Designing a minibinder against a Big-1 domain protein

The binder covers a strand edge and the adjoining sheet face of a Big-1 domain-containing protein from Enterobacteriaceae, a surface that mixes aromatic, aliphatic and polar side chains. All structures and outcomes here come from computer prediction, with nothing measured in the laboratory.

Target sequence: MQSIGYTPIQERANVGTQEINCIDFCVKEGDTPVGGLTLSFLCNGHARLSHTTQVTDKQGIARVYLASETKEDVSIKAFYYDRGELNFQYAIVNFI

Starting binder sequence: DEEEQEELLAFLEENFDDIVAQLQKKDPEVDTEDAKRALAQGTARYVDDDTVEMTFDLSEFSDLSESDREEVASEIEDIVEDYLGADGTVTIKR

Computed backbone of the complex, before any changes:
Amino acid sequence: MQSIGYTPIQERANVGTQEINCIDFCVKEGDTPVGGLTLSFLCNGHARLSHTTQVTDKQGIARVYLASETKEDVSIKAFYYDRGELNFQYAIVNFI
Amino acid sequence: DEEEQEELLAFLEENFDDIVAQLQKKDPEVDTEDAKRALAQGTARYVDDDTVEMTFDLSEFSDLSESDREEVASEIEDIVEDYLGADGTVTIKR
């Protein structure tokens, strides 16, 4: 069973600074990392993503950065389509 | 297709907090953070124009009996149907 997890590297960033938020998304089949998989990303609000797609490395990790000039909570969705199903994961970061 | 899938993801994103709140209202024994994690990831597939098949991992509710977990799944289906205006189908991982 493939799944998407995440590890927030930075999940709170002050607006009006050079601070940005950063999340590692991880794809696994059971306990086994899935490398070479293209993940897609979307976010709400006024945040900007560093990448709209990213390929997972050999540890199954795709790292994405978010920046915003608006104080808001931003939902990021990571997703991919495989074997007739959309697999997805939401994560939240803050711009304060 | 991709547009339908992106619309489903956008819908869930816009209504996620409301869906979680509604679930807690119907079943106050469900922990808030467990509900958020359970609904934050999964799979989705349109089976036809009116039916979306979704799968969520409810393993964090392992303290619930099998009948309680089925009740939670039924509540999620009802909530999703109310928000989508279509039949929702939820498959529970155990």
């Amino acid at each position: 069973m493939q799944s998407i997890g995440y590890t927030p590297i930075q999940e709170r960033a002050n607006v009006g600074t050079q601070e940005i938020n950063c999340i590692d998304f991880c794809v696994k089949e059971g306990d086994t990392p899935v490398g070479g998989l293209t993940l897609s990303f979307l976010c709400n609000g006024h945040a900007r993503l560093s990448h709209t797609t990213q390929v997972t490395d050999k540890q199954g990790i795709a790292r994405v950065y978010l920046a915003s000039e608006t104080k808001e909570d931003v939902s990021i969705k990571a997703f991919y389509y495989d074997r007739g199903e959309l697999n997805f994961q939401y994560a939240i970061v803050n711009f304060i | 297709d991709e547009e339908e899938q992106e619309e489903l993801l956008a819908f869930l994103e816009e209504n996620f907090d409301d869906i979680v709140a509604q679930l807690q209202k119907k079943d106050p024994e469900v922990d808030t953070e467990d509900a958020k994690r359970a609904l934050a990831q999964g799979t989705a597939r349109y089976v036809d124009d009116d039916t979306v098949e979704m799968t969520f991992d409810l393993s964090e509710f392992s303290d619930l009996s099998e009948s309680d977990r089925e009740e939670v799944a039924s509540e999620i289906e009802d909530i999703v149907e109310d928000y989508l205006g279509a039949d929702g189908t939820v498959t529970i991982k155990r």

Each variant edits the best binder so far, called the working design, and is compared with it.

1. What does Q5E/E13Y/A44S do to the starting design? Result: Predicted affinity is lower, and the variant cannot be placed reliably on the target. In the first helix, binder Q5 lies against target Y81 and L86, while binder E13 forms a salt bridge with target K77 and contacts target N44 and Y90. Tyrosine cannot supply that charge, but the edit at position 5, or serine in the first strand, may also contribute.

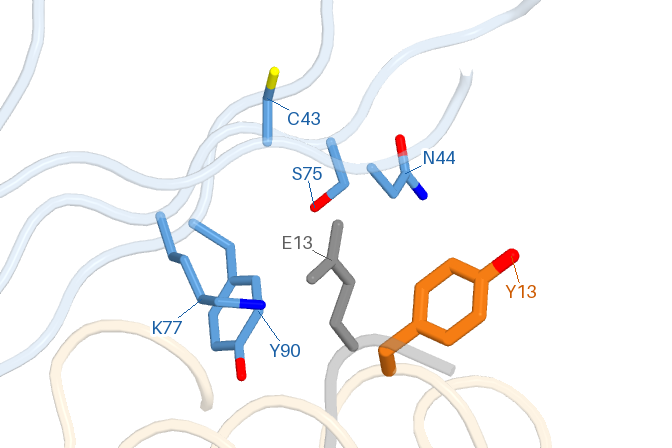
E13Y overlaid on the earlier pose near target N44, K77 and Y90, with the old side chain gray, the new one orange and target residues blue. These views use one predicted model apiece and draw its polar contacts as dashes; the text counts only contacts that most of the models share.

2. How does L9Y/G42L fare? Result: The pair is computed to be unfavorable, with no dependable binding mode. Binder L9 rests against target K77, F79, L86 and F88, and binder G42, in the first strand, hydrogen-bonds backbone to backbone with target F88. Both replacements are larger and may crowd this largely hydrophobic patch.

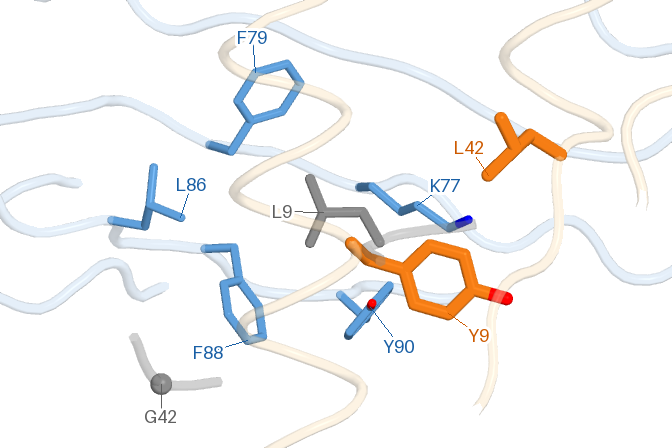
L9Y/G42L with target K77, F79, L86, F88 and Y90.

3. What follows from G42K/R45E? Result: These edits are expected to reduce affinity, and the docking becomes uncertain. Lysine puts a long, charged side chain where the binder's glycine pairs with target F88. Binder R45 only grazes target G84, which suggests position 42 matters more, although the charge reversal is not tested alone.

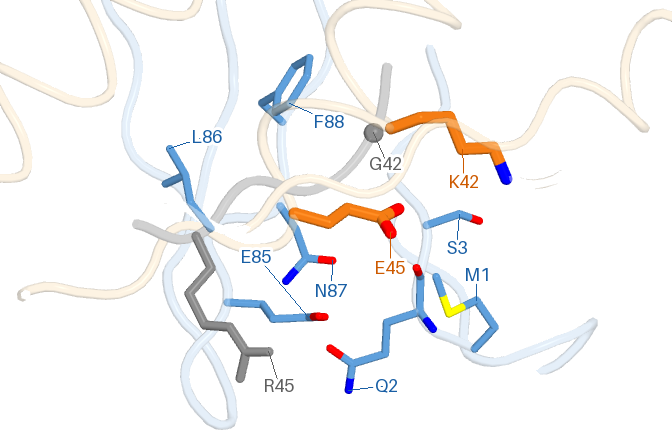
G42K/R45E overlaid on the earlier pose near target E85 to F88.

4. What is the effect of E13D/T43F/A44G? Result: Predicted affinity falls, and no clear complex emerges. Aspartate keeps the charge of binder E13 but has less reach toward target K77. Phenylalanine replaces a strand-friendly threonine beside the polar target E85 and N87, and glycine may loosen the backbone that binder A44 pairs with target L86.

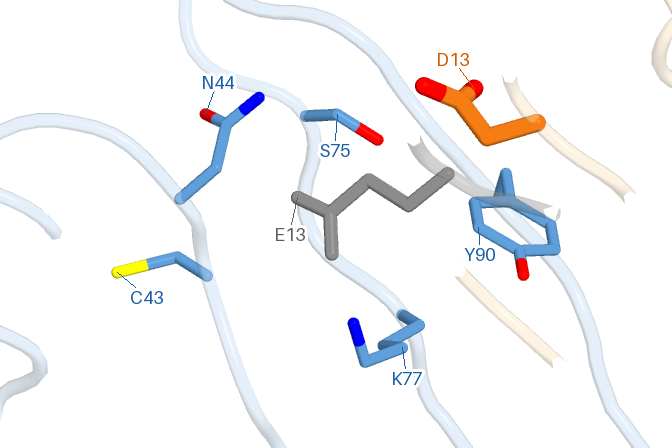
E13D overlaid on the earlier pose near target N44, K77 and Y90.

5. Where does A44F/M54L/K93Y lead? Result: The combination is computed to be unfavorable, leaving the binder's position unresolved. Binder M54, in the second strand, only brushes target F88, and binder K93, in the third, contacts target M1. A large ring at position 44 could disturb the strand pairing with target L86, though no edit is isolated.

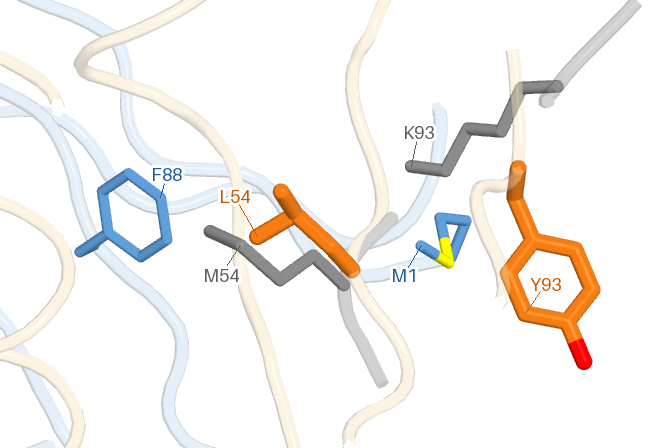
K93Y/M54L overlaid on the earlier pose near target M1 and F88.

6. What happens with Q41F/G42A/A44G? Result: Predicted affinity is lower, without a trustworthy pose. Binder Q41 hydrogen-bonds to target Q89, which a phenylalanine side chain cannot do. The other edits add a methyl group and remove one where the binder's strand pairs with target F88 and L86, possibly upsetting its fit.

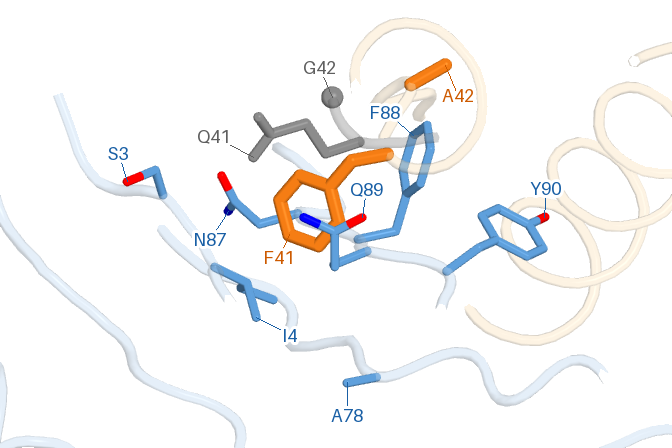
Q41F/G42A overlaid on the earlier pose near target N87 to Y90.

7. How about L9I/A40L? Result: This variant is expected to reduce affinity, and its placement is uncertain. Isoleucine stays hydrophobic but branches nearer the backbone, which may fit less well against target F79 and L86. Binder A40, in the loop before the first strand, shares a backbone hydrogen bond with target Y90, where leucine may lack room.

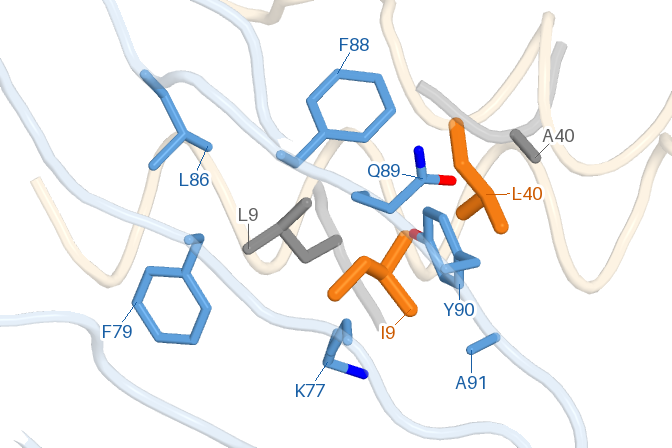
L9I/A40L overlaid on the earlier pose near target F79, L86, F88 and Y90.

8. What does E33S/A40G do? Result: Predicted affinity is higher, and this becomes the working design. Binder G40 keeps the backbone hydrogen bond to target Y90. In the second helix, binder S33 lightly touches target I92, whereas the glutamate has no stable contact. Glycine may ease the turn into the strand, and serine may help by removing a negative charge near target D73; the two share the credit.

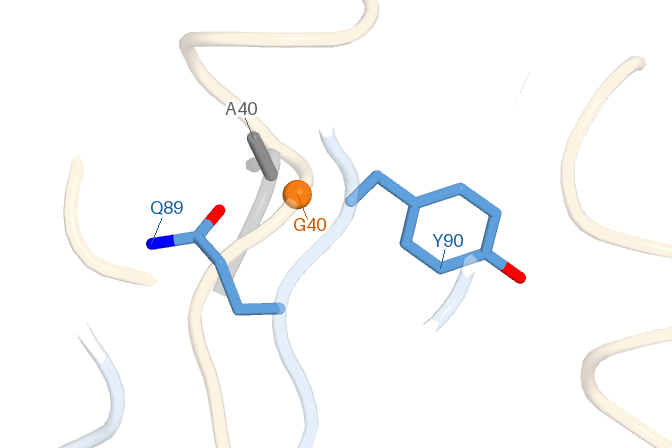
A40G with target Q89 and Y90.

9. What comes of Q5R/E29D? Result: Predicted affinity is essentially unchanged, so neither edit is kept. Like the glutamine, binder R5 lies against target Y81 and makes a backbone hydrogen bond with it. Loop position 29 has no lasting target contact either way. Binder L9 gains contact with target L86 as binder L12 loses it, and binder L9 and E13 both leave target L42.

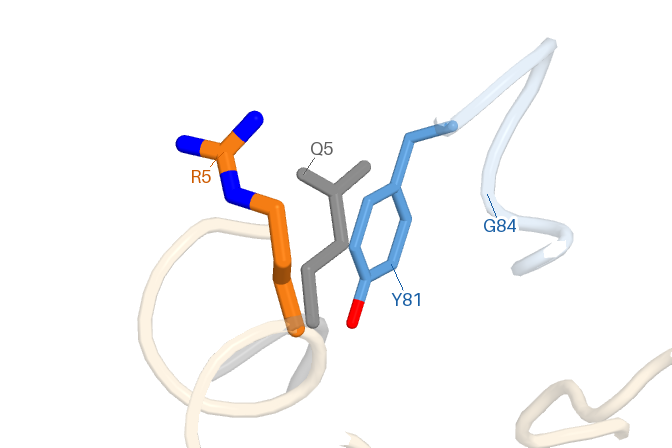
Q5R with target Y81 and G84.

10. How does E7M/T32D/D57Y compare? Result: It is expected to enhance affinity greatly and becomes the working design. In the second strand, binder Y57 reaches target M1, which the aspartate does not steadily contact; an aromatic ring suits methionine's nonpolar side chain. Helix positions 7 and 32 make no consistent target contact before or after. Binder S33 gains a hydrogen bond to target D73, and binder R37 gains a salt bridge with target E11 and a hydrogen bond to the target I92 backbone. Binder L12 and E13 lose contact with target L86 and L42, respectively. The gain may be partly indirect and cannot be assigned to one edit.

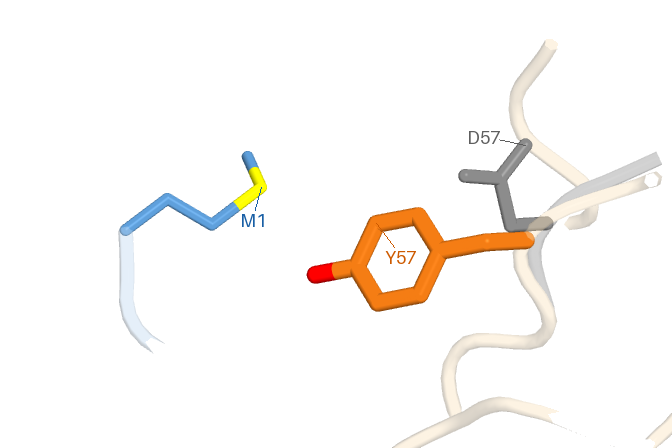
D57Y with target M1.

11. What is the outcome of A44Y/R45H? Result: Predicted affinity is much lower, with no well-defined complex. Binder R45 now lies against target E85, and histidine is shorter and mostly uncharged. Tyrosine joins serine, glycine and phenylalanine as replacements for binder A44 in unfavorable variants, hinting that alanine's particular fit opposite target L86 matters.

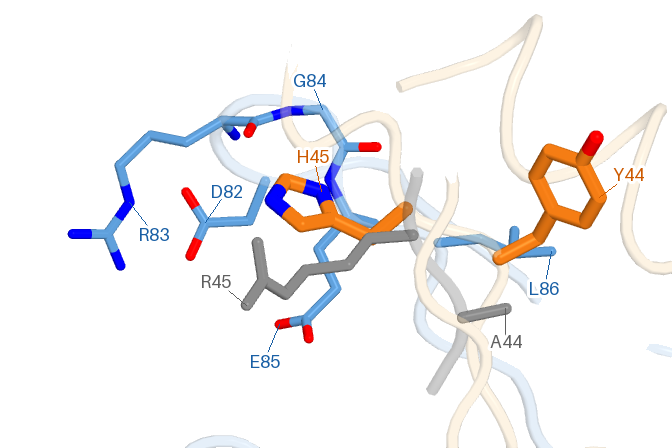
A44Y/R45H overlaid on the earlier pose near target G84, E85 and L86.

12. What does Q41K/T43M bring? Result: The pair is computed to be strongly unfavorable, and the docking is unreliable. Binder Q41 now hydrogen-bonds to the target I4 backbone and rests against target Q89, while binder T43 meets target E85 and N87. Lysine lacks glutamine's amide, and methionine lacks threonine's hydroxyl and branching, so either may suit this polar stretch less well.

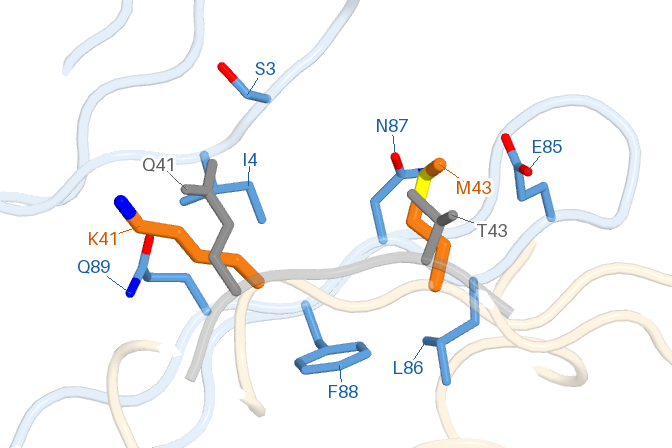
Q41K/T43M overlaid on the earlier pose near target I4, E85, N87 and Q89.

13. How does G40I/G42I turn out? Result: Predicted affinity drops sharply, and no convincing pose is found. These binder glycines pair with the backbone of target Y90 and F88. Branched side chains plausibly hold the two chains apart, consistent with the earlier variants carrying leucine at either position.

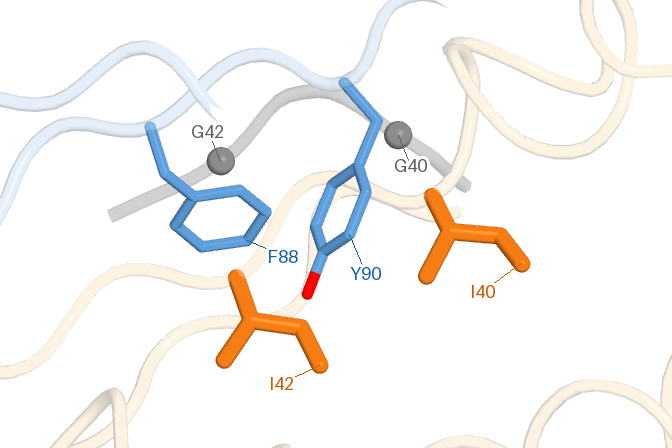
G40I/G42I overlaid on the earlier pose near target F88 and Y90.

14. What happens with E6N/L9F/G42A? Result: The edits are expected to reduce affinity substantially, leaving the binding mode unclear. Binder E6, in the first helix, just skims target Y81, while binder L9 sits against target L42 and F79. A rigid ring may fit there less well than leucine, and even a methyl group may be too much at binder position 42.

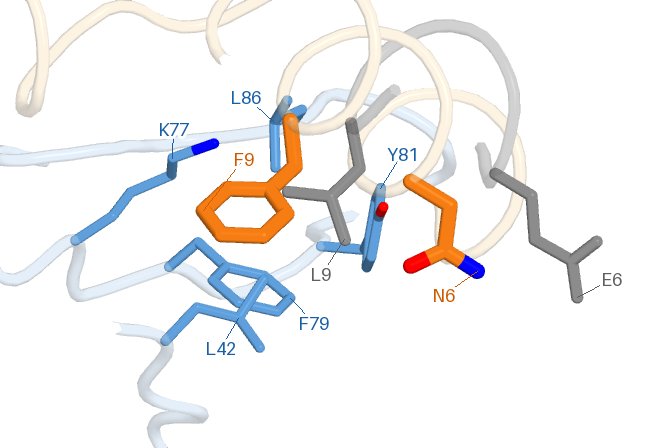
L9F/E6N overlaid on the earlier pose near target L42, F79 and Y81.

15. What is the effect of E3Y/Q5R? Result: This pair is computed to be favorable and is carried forward. In the first helix, binder position 3 makes no persistent target contact as either residue. Binder R5 stays against target Y81, but the backbone hydrogen bond to that residue passes to binder D1. Binder R37 loses its salt bridge to target E11 and its hydrogen bond to target I92. The contacts do not explain the gain; the earlier neutral variant containing Q5R hints at a role for E3Y or the changed background.

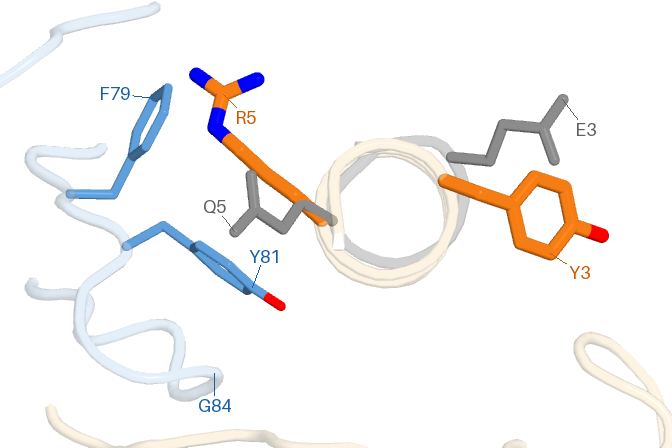
Q5R/E3Y with target F79, Y81 and G84.

16. How does L8K/R37N/M54Y fare? Result: Predicted affinity is far lower, and the binder has no settled placement. Lysine brings charge to the hydrophobic contact between binder L8 and target L86. Asparagine shortens the side chain that binder R37 lays against target I92, and tyrosine adds bulk near target F88. Any of these could be responsible.

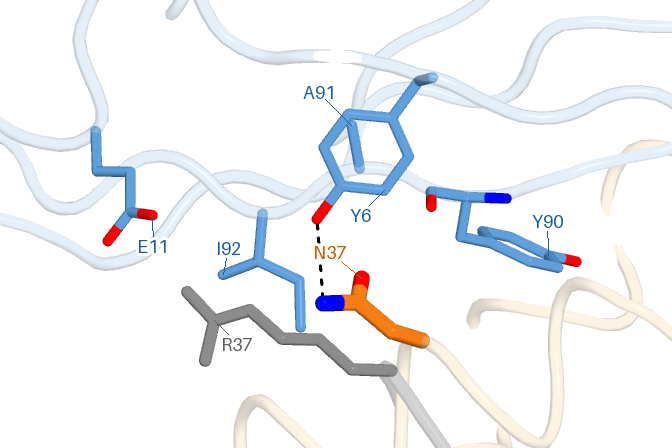
R37N overlaid on the earlier pose near target Y6, E11 and I92.

The best design overall is variant 15, which carries E3Y/Q5R/E7M/T32D/E33S/A40G/D57Y. Its interface is modelled with confidence, and its predicted affinity is far above that of the start.

Final binder sequence: DEYEREMLLAFLEENFDDIVAQLQKKDPEVDDSDAKRALGQGTARYVDDDTVEMTFYLSEFSDLSESDREEVASEIEDIVEDYLGADGTVTIKR

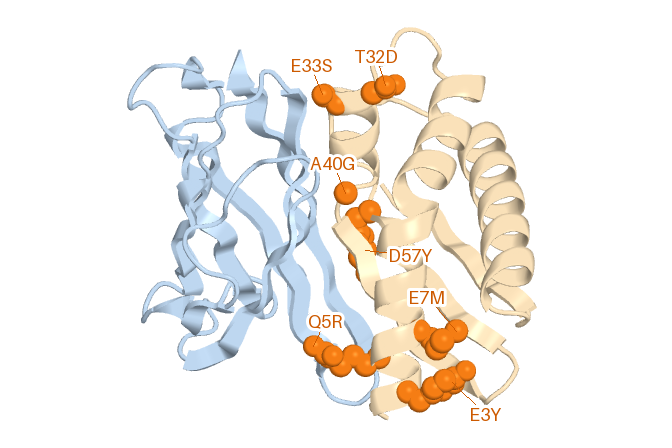
The final complex, with the target pale blue, the binder pale orange and side chains that differ from the start as orange spheres.

What does this target want from a binder? The predictions favor a strand laid along the target's edge, with binder G40, G42 and A44 pairing backbone to backbone with target Y90, F88 and L86. Between them, they favor polar Q41 and T43 facing target Q89, N87 and E85.

They also favor hydrophobic cover from binder L8, L9, L12, F16 and F56 over target F79, L86, F88 and Y90, with binder E13 reaching target K77. Around the rim, the best model places binder R5 on target Y81, S33 by target D73, R37 on target I92 and Y57 on target M1.

Because edits always come in groups, advice on single positions is an inference. The predictions argue against bulk at binder position 40, any side chain at 42, charge at 8, and the replacements tried at 9, 13, 41, 43 and 44. They favor keeping that core and refining its margins.